# Mutating a minibinder against a Reinekea Hcp-like protein

The binder covered a surface of beta strands, with mixed charged and hydrophobic side chains, on the type VI secretion system Hcp-like protein from Reinekea. All structures here were modeled, so every effect on binding is a prediction.

Target sequence: MAGLLNISSSSGPVVENNVLFDMRHGLGLGGIQTDARGWVTVNDAFSASNQTLRHQTLQLVRAVDAFTPRLMSALTNYELFPKVEVVWHWVNKETDAVEYDYRIVLDDAQLIYAAPWDFISDDGILKELLTFSYREISWKYLGPEPGTGDFISEASSEGFF

Starting binder, 87 residues: SSYEANVEAYPEPNSGHSIIDVDIEIENLTVEEIYDLVDKVKDALREKLDDDSIKLQEGRVDREELILRLRFKSSKKVEGTFTLKVN

Predicted structure:
């Protein structure tokens, strides 16, 4: 099950239901750092007096396609995207009903980095790494809870990098 | 579509928070439409009550009775019963 990227500009959708090859995001209290693969590690400093919540930017890998120049324009023009989201959903194969939907939603997102991505997975697809900052991130879930039907929950946090 | 939400708010015992319960009759909505409606209800509550602290605590979709049941939490004292129009 692959994550799907949606990017909305102030004038409408730019990228819709775009399959991701990878996505990395984290947040944590205190001394957040990442390794070379982008995984968040919490160092010994998190036990210190500074328990301030810190966010990473959202990093994702997608195929280079017809929208890549438009995204480069957004980067170079400091464009603010009202909404960027990544969606995972599970579909019941027998009924075609969506059994759950999980989303990460960025409000007022900015593309702040873009670069070609390594072909080491060797699937023949040229890829790009994109990095987004945001004013606010939300996590939204809709899915089953035993005995009652669809359960809805969410949380949000203002970005602090 | 336009929805009419039935709202009941009351202070939570032994806390500085209030609970805001919302019931909405719905159609057979998609996941996208449910997420959108939840956001619209939250925004409408925040505007009507002038309370930006309002956040969803949990919700349920009853697809048999076609009712969306939402519970919000507020950091202010809120009490009362009213309807809310959500577009």
């Amino acid at each position: 099950m692959a994550g799907l990227l949606n990017i909305s500009s102030s004038s409408g959708p730019v990228v819709e239901n775009n399959v991701l090859f990878d996505m990395r995001h984290g947040l944590g209290l205190g001394g957040i750092q990442t390794d070379a693969r982008g995984w968040v590690t919490v160092n010994d400093a998190f036990s210190a007096s500074n328990q301030t919540l810190r966010h990473q930017t959202l990093q994702l890998v997608r195929a280079v396609d017809a929208f890549t120049p438009r995204l480069m324009s957004a980067l170079t023009n400091y464009e603010l995207f009202p909404k960027v989201e990544v969606v995972w959903h599970w579909v019941n194969k027998e009924t075609d009903a969506v059994e759950y939907d999980y989303r990460i939603v960025l409000d007022d997102a900015q593309l702040i980095y873009a670069a070609p991505w390594d072909f080491i997975s060797d699937d023949g697809i040229l890829k790009e790494l994109l990095t987004f900052s945001y004013r606010e991130i939300s996590w939204k879930y809709l899915g089953p809870e035993p005995g009652t039907g669809d359960f809805i929950s969410e949380a949000s946090s203002e970005g602090f990098f | 579509s336009s929805y009419e939400a039935n709202v009941e708010a009351y202070p939570e015992p032994n806390s500085g928070h209030s609970i805001i319960d919302v019931d909405i009759e719905i159609e057979n909505l998609t996941v996208e439409e449910i997420y959108d409606l939840v956001d619209k209800v939250k925004d409408a509550l925040r505007e009507k009550l002038d309370d930006d602290s309002i956040k969803l605590q949990e919700g349920r979709v009853d697809r048999e009775e076609l009712i969306l049941r939402l519970r919000f939490k507020s950091s202010k004292k809120v009490e009362g019963t009213f309807t809310l129009k959500v577009n």

The binder's first helix lay against target Val98, Asp101, Arg103 and Lys140 through Leu142, while its third strand paired with the target strand around Ile152. Each step mutated the parent sequence, meaning the best binder up to that point.

## Val31 to His and Arg60 to Glu

Mutating Val31 to His and Arg60 to Glu left predicted binding about the same. In the helix, His31 reached beyond target Val98 and Asp101 to Glu99, Tyr100 and Leu142. In the strand, Glu60 gave up arginine's packing against target Thr148 and Phe151. The effects may have offset each other, and neither mutation was kept.

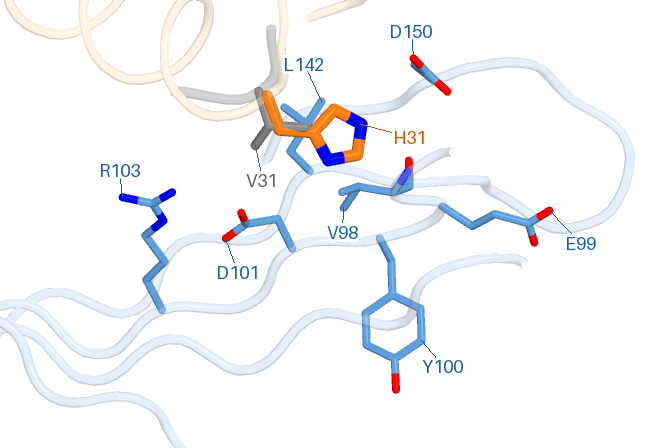
Val31 to His near target Val98, Asp101 and Leu142, with the old side chain gray, the new one orange and target residues blue. Only one of the repeated predictions is pictured each time, with dashes for its possible hydrogen bonds; the description keeps to bonds found in a majority of the models.

## Tyr35 to Trp and Arg60 to Tyr

Tyr35 to Trp with Arg60 to Tyr gave a predicted gain, and both were carried forward. Trp35 lost tyrosine's hydrogen bonds to the target backbone but still bonded to Asp101 and packed against Arg103 and Lys140 through Leu142. Its larger ring also reached target Ile152, plausibly burying more hydrophobic surface. Tyr60 only grazed the target, while binder Lys55 and Gln57 gained polar contacts. Neither mutation was tested alone.

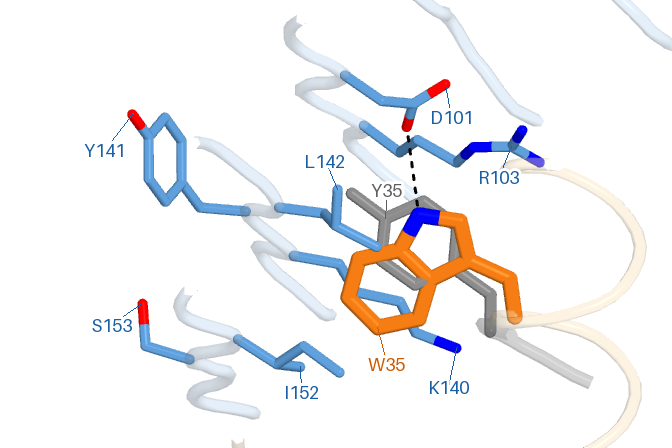
Tyr35 to Trp among target Asp101, Arg103, Leu142 and Ile152.

## Ile34 to Thr and Trp35 to Glu

With Ile34 to Thr and Trp35 to Glu, the binder was far less likely to bind, by the model, and both were discarded. No reliable complex emerged. Both helix residues had packed against target Leu142, so polar replacements probably removed hydrophobic cover, and Glu35 may have been repelled by target Asp101.

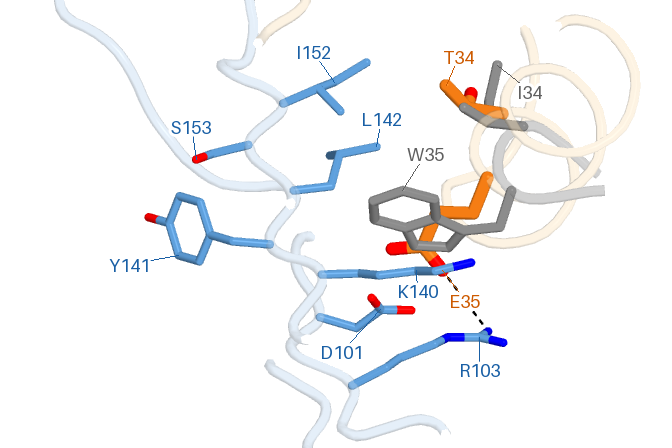
Trp35 to Glu and Ile34 to Thr near target Asp101 and Leu142.

## Val78 to Leu

Val78 to Leu made no appreciable predicted difference and was dropped. Neither side chain at this loop position touched the target consistently.

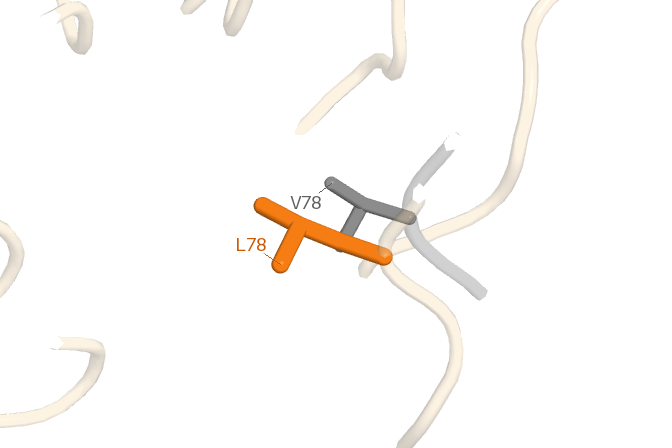
Val78 to Leu, with no target residue close enough to draw.

## Asp39 to Gln and Gln57 to Arg

The parent sequence stayed after Asp39 to Gln and Gln57 to Arg proved neutral in the model. Helix position 39 lost its salt bridge to target Lys140, and strand position 57 its backbone hydrogen bond to target Glu154. Neither bond appeared essential.

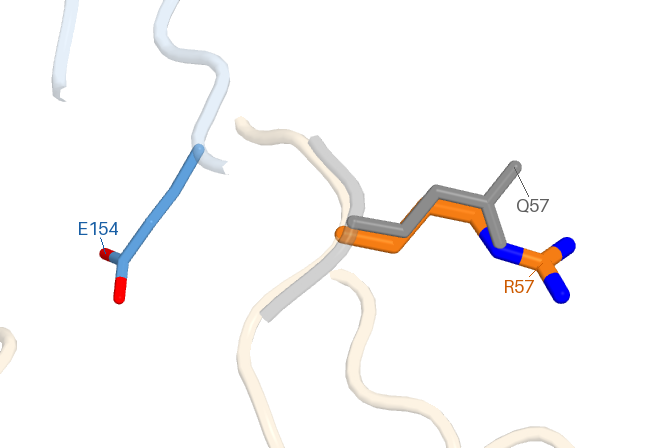
Gln57 to Arg beside target Glu154.

## Lys55 to Met

Lys55 to Met was predicted to destabilize the complex and was rejected. This strand lysine had formed a salt bridge with target Glu136 and a hydrogen bond with Ser156. Uncharged methionine made neither, which likely explained the loss. Binder Gln57 also lost its backbone bond.

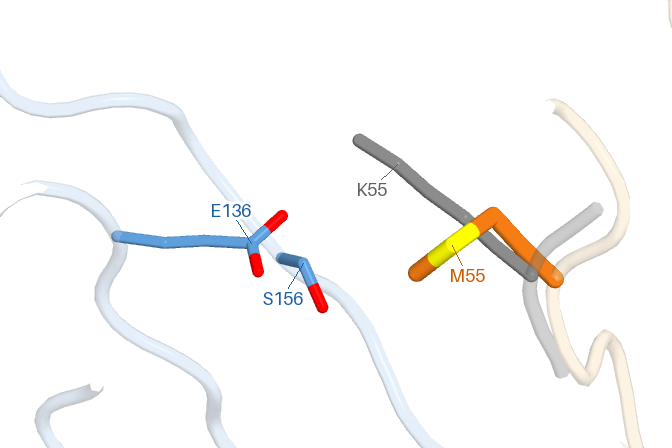
Lys55 to Met near target Glu136 and Ser156.

## Glu32 to Asp

Shortening Glu32 to Asp left the prediction essentially level and was not adopted. The helix kept its salt bridge to target Arg103, suggesting that either acid could reach it. Binder Gln57 again lost its backbone bond, here without evident cost.

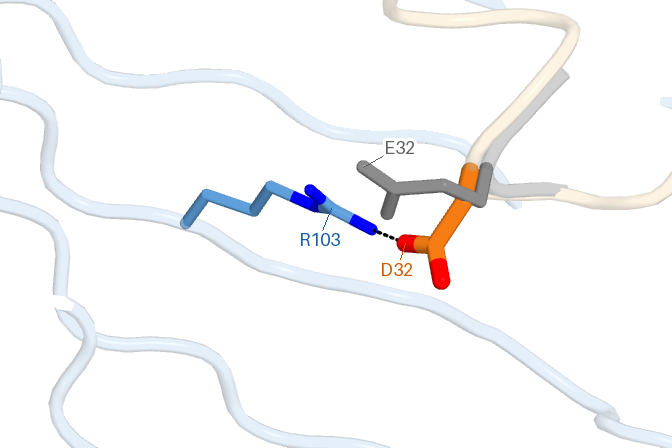
Glu32 to Asp facing target Arg103.

## Ile34 to Leu and Tyr60 to Phe

Ile34 to Leu with Tyr60 to Phe brought no clear predicted gain or loss, so the parent sequence stood. Leucine preserved the hydrophobic contact with target Leu142. Phe60 settled against target Thr148 and Gly149, where tyrosine had made little contact, but the pair gained nothing overall.

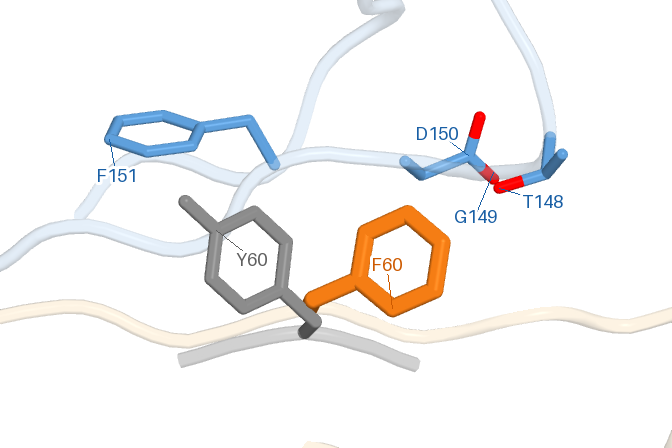
Tyr60 to Phe near target Thr148, Gly149 and Phe151.

## Leu56 to Val

Leu56 to Val was predicted to stabilize the complex and entered the parent sequence. Both residues packed against target Glu154, so the contacts did not explain the gain. Valine's preference for beta strands may have helped.

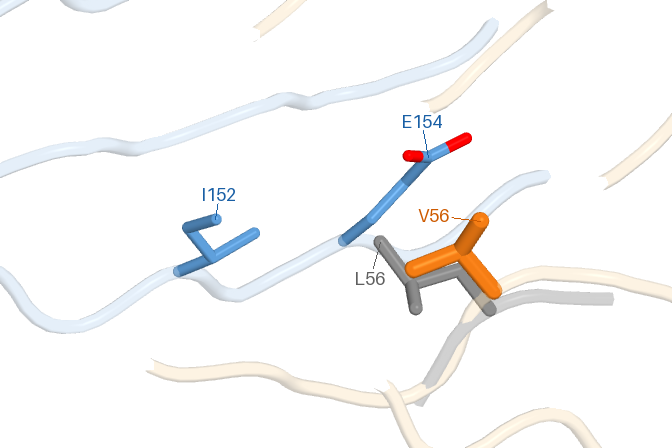
Leu56 to Val beside target Ile152 and Glu154.

## Val31 to Leu and Gly59 to His

A large predicted loss followed Val31 to Leu and Gly59 to His, and neither was retained. The model could not place the binder with confidence. Val31 had nestled among target His89, Val98, Asp101 and Leu142, while Gly59 paired with the backbone of target Ile152. Position 31 had tolerated histidine, so crowding at position 59 seemed the likelier cause.

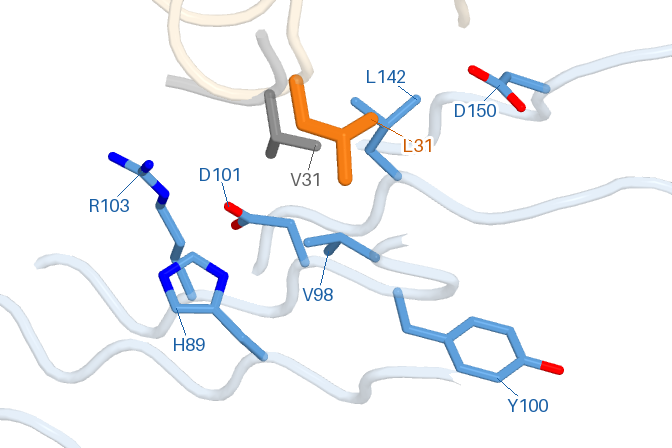
Val31 to Leu among target His89, Val98, Asp101 and Leu142.

## Glu32 to Tyr

Glu32 to Tyr made binding less likely, by the model, and was set aside. Tyrosine only brushed target Arg103, and the salt bridge vanished. Since aspartate had been tolerated, the negative charge probably mattered, despite the nearby target Glu85.

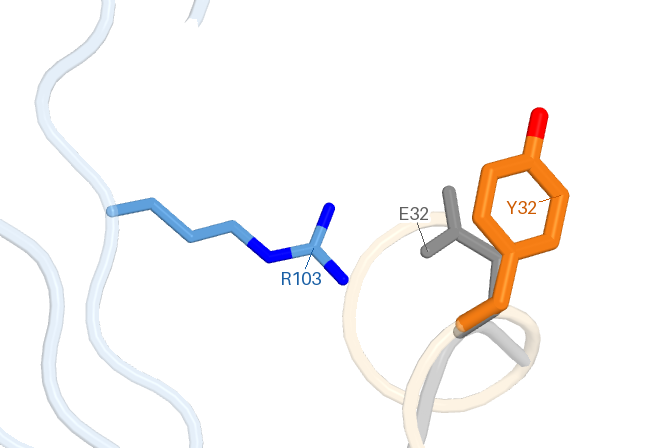
Glu32 to Tyr beside target Arg103.

## Val56 to Phe and Glu58 to Tyr

Val56 to Phe and Glu58 to Tyr produced a predicted gain and joined the parent sequence. Phe56 extended its packing from target Glu154 to Ile152 and Ser153, and Tyr58 added Ser153 to the existing Phe151 contact. Binder Tyr60 also came to rest on Phe151, though Lys55 lost its bond to target Ser156. Broader aromatic cover of the target strand was a plausible cause, with the credit undivided.

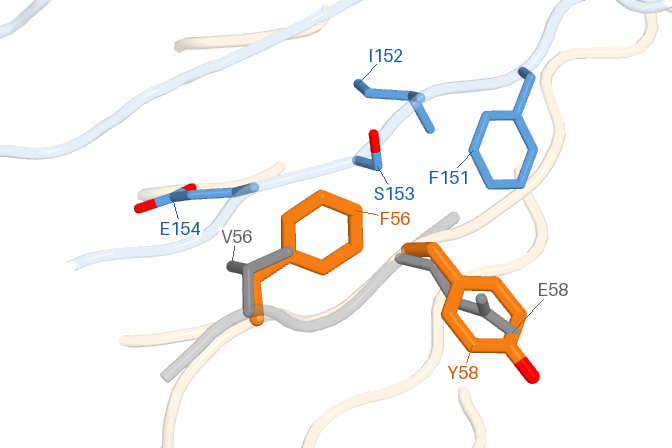
Glu58 to Tyr and Val56 to Phe along target Phe151 through Glu154.

## Asp39 to Leu and Gly59 to Ser

Asp39 to Leu and Gly59 to Ser were predicted to destabilize the complex severely and were discarded. No dependable binding arrangement remained. The salt bridge from Asp39 to target Lys140 had been dispensable earlier, so suspicion again fell on Gly59, where even a small side chain might disturb pairing with target Ile152.

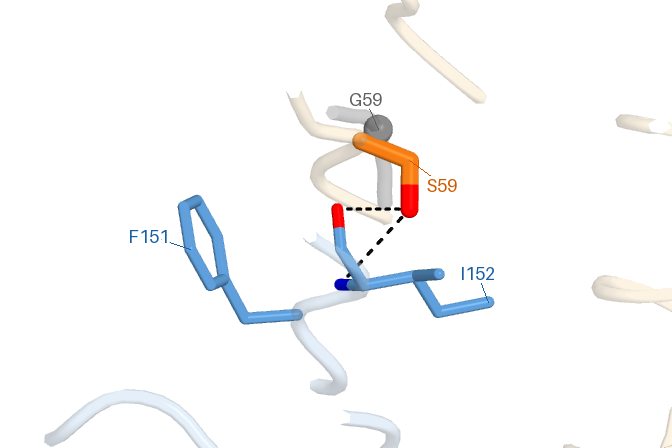
Gly59 to Ser beside target Phe151 and Ile152.

## Gln57 to Phe and Arg63 to Glu

Gln57 to Phe with Arg63 to Glu caused a large predicted loss, leaving the parent sequence in place. The binder's position became uncertain. Gln57 had bonded to target Glu154 through its backbone. Arg63, in a loop, had formed a salt bridge with target Asp150 and a hydrogen bond to the Glu99 backbone, so reversing its charge probably introduced repulsion.

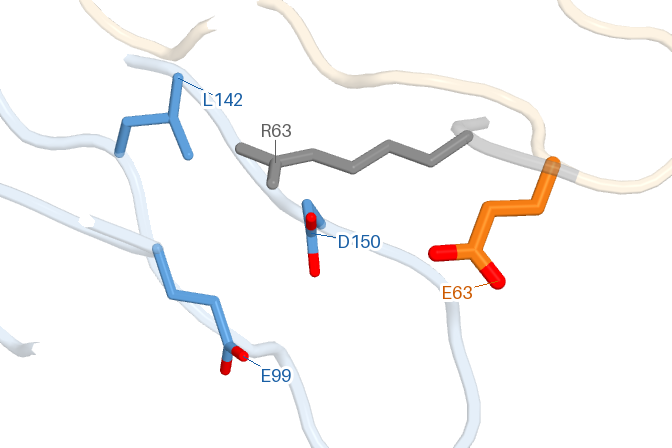
Arg63 to Glu, laid onto the parent's pose, near target Glu99 and Asp150.

## Trp35 to Phe and Tyr58 to Met

After Trp35 to Phe and Tyr58 to Met, binding was much less likely, by the model, and neither was kept. Phe35 stayed in the same site but had no donor for target Asp101 and fell short of Ile152. Met58 retained target Phe151 but lost Ser153, and binder Val31 lost Val98 and Glu99. These losses may have compounded.

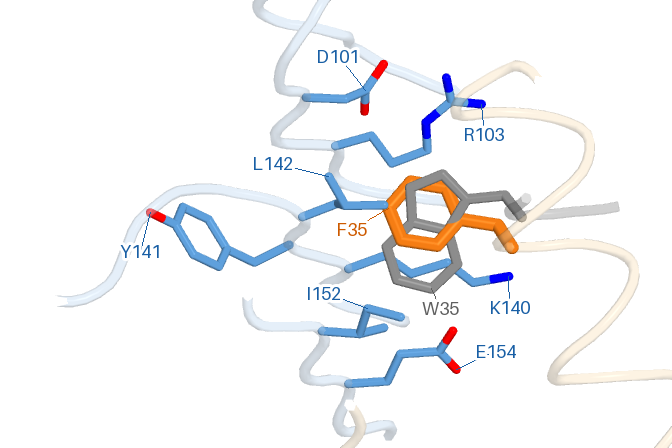
Trp35 to Phe among target Asp101, Arg103, Leu142 and Ile152.

## Val31 to Ala and Arg63 to Glu

Val31 to Ala and Arg63 to Glu led to a steep predicted loss and were rejected. No trustworthy complex was modeled. Alanine probably could not match valine's packing against target Val98 through Asp101. A second failure involving Glu63 also implicated charge reversal beside target Asp150, although that mutation was never isolated.

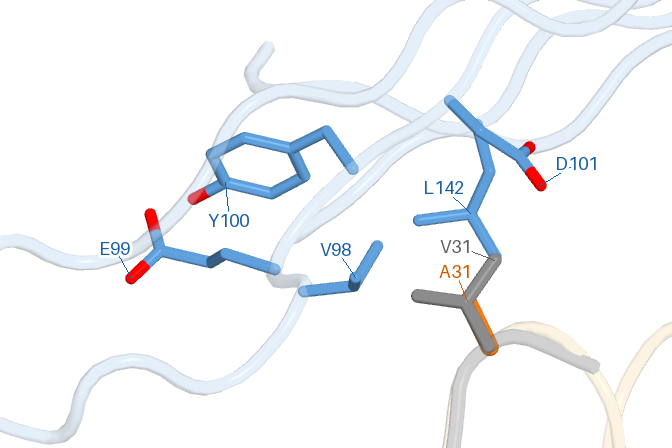
Val31 to Ala, laid onto the parent's pose, near target Val98 through Asp101.

## The resulting design

The best binder carried Tyr35 to Trp, Leu56 to Phe (by way of Val), Glu58 to Tyr and Arg60 to Tyr. It was far more likely to bind than the starting binder, by the model, and its interface was confidently predicted.

Final sequence: SSYEANVEAYPEPNSGHSIIDVDIEIENLTVEEIWDLVDKVKDALREKLDDDSIKFQYGYVDREELILRLRFKSSKKVEGTFTLKVN

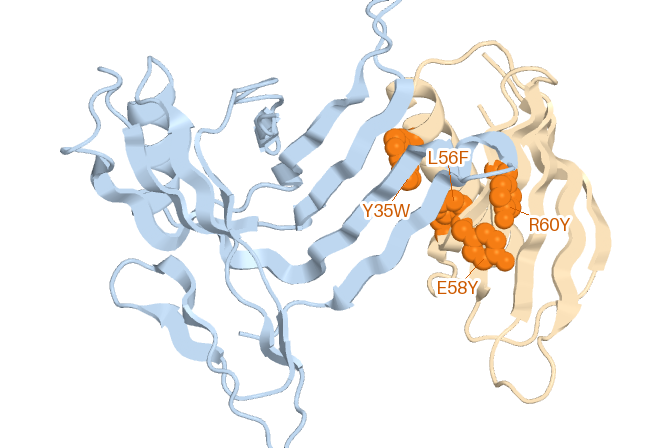
The final complex, with the target pale blue, the binder pale orange and side chains that differ from the start as orange spheres.

## What this target wants

On the binder's helix, the predictions favored tryptophan at 35, donating a hydrogen bond to target Asp101 while reaching Leu142 and Ile152. They also favored valine at 31 near target Val98, an acid at 32 facing Arg103, and isoleucine or leucine at 34 against Leu142.

Along the binder's strand, they favored backbone pairing with target Asp150, Ile152 and Glu154, with glycine at 59 and aromatic rings at 56, 58 and 60, the last being the least demanding. Positive charge was preferred at 63, beside target Asp150, and at 55, although Lys55 was not among the final contacts.

The predictions argued against removing the charge at 32 or 55. On the evidence of paired mutations only, they also disfavored a side chain at 59, an acid at 63, a smaller ring at 35, and polar replacements at 34 and 35 together.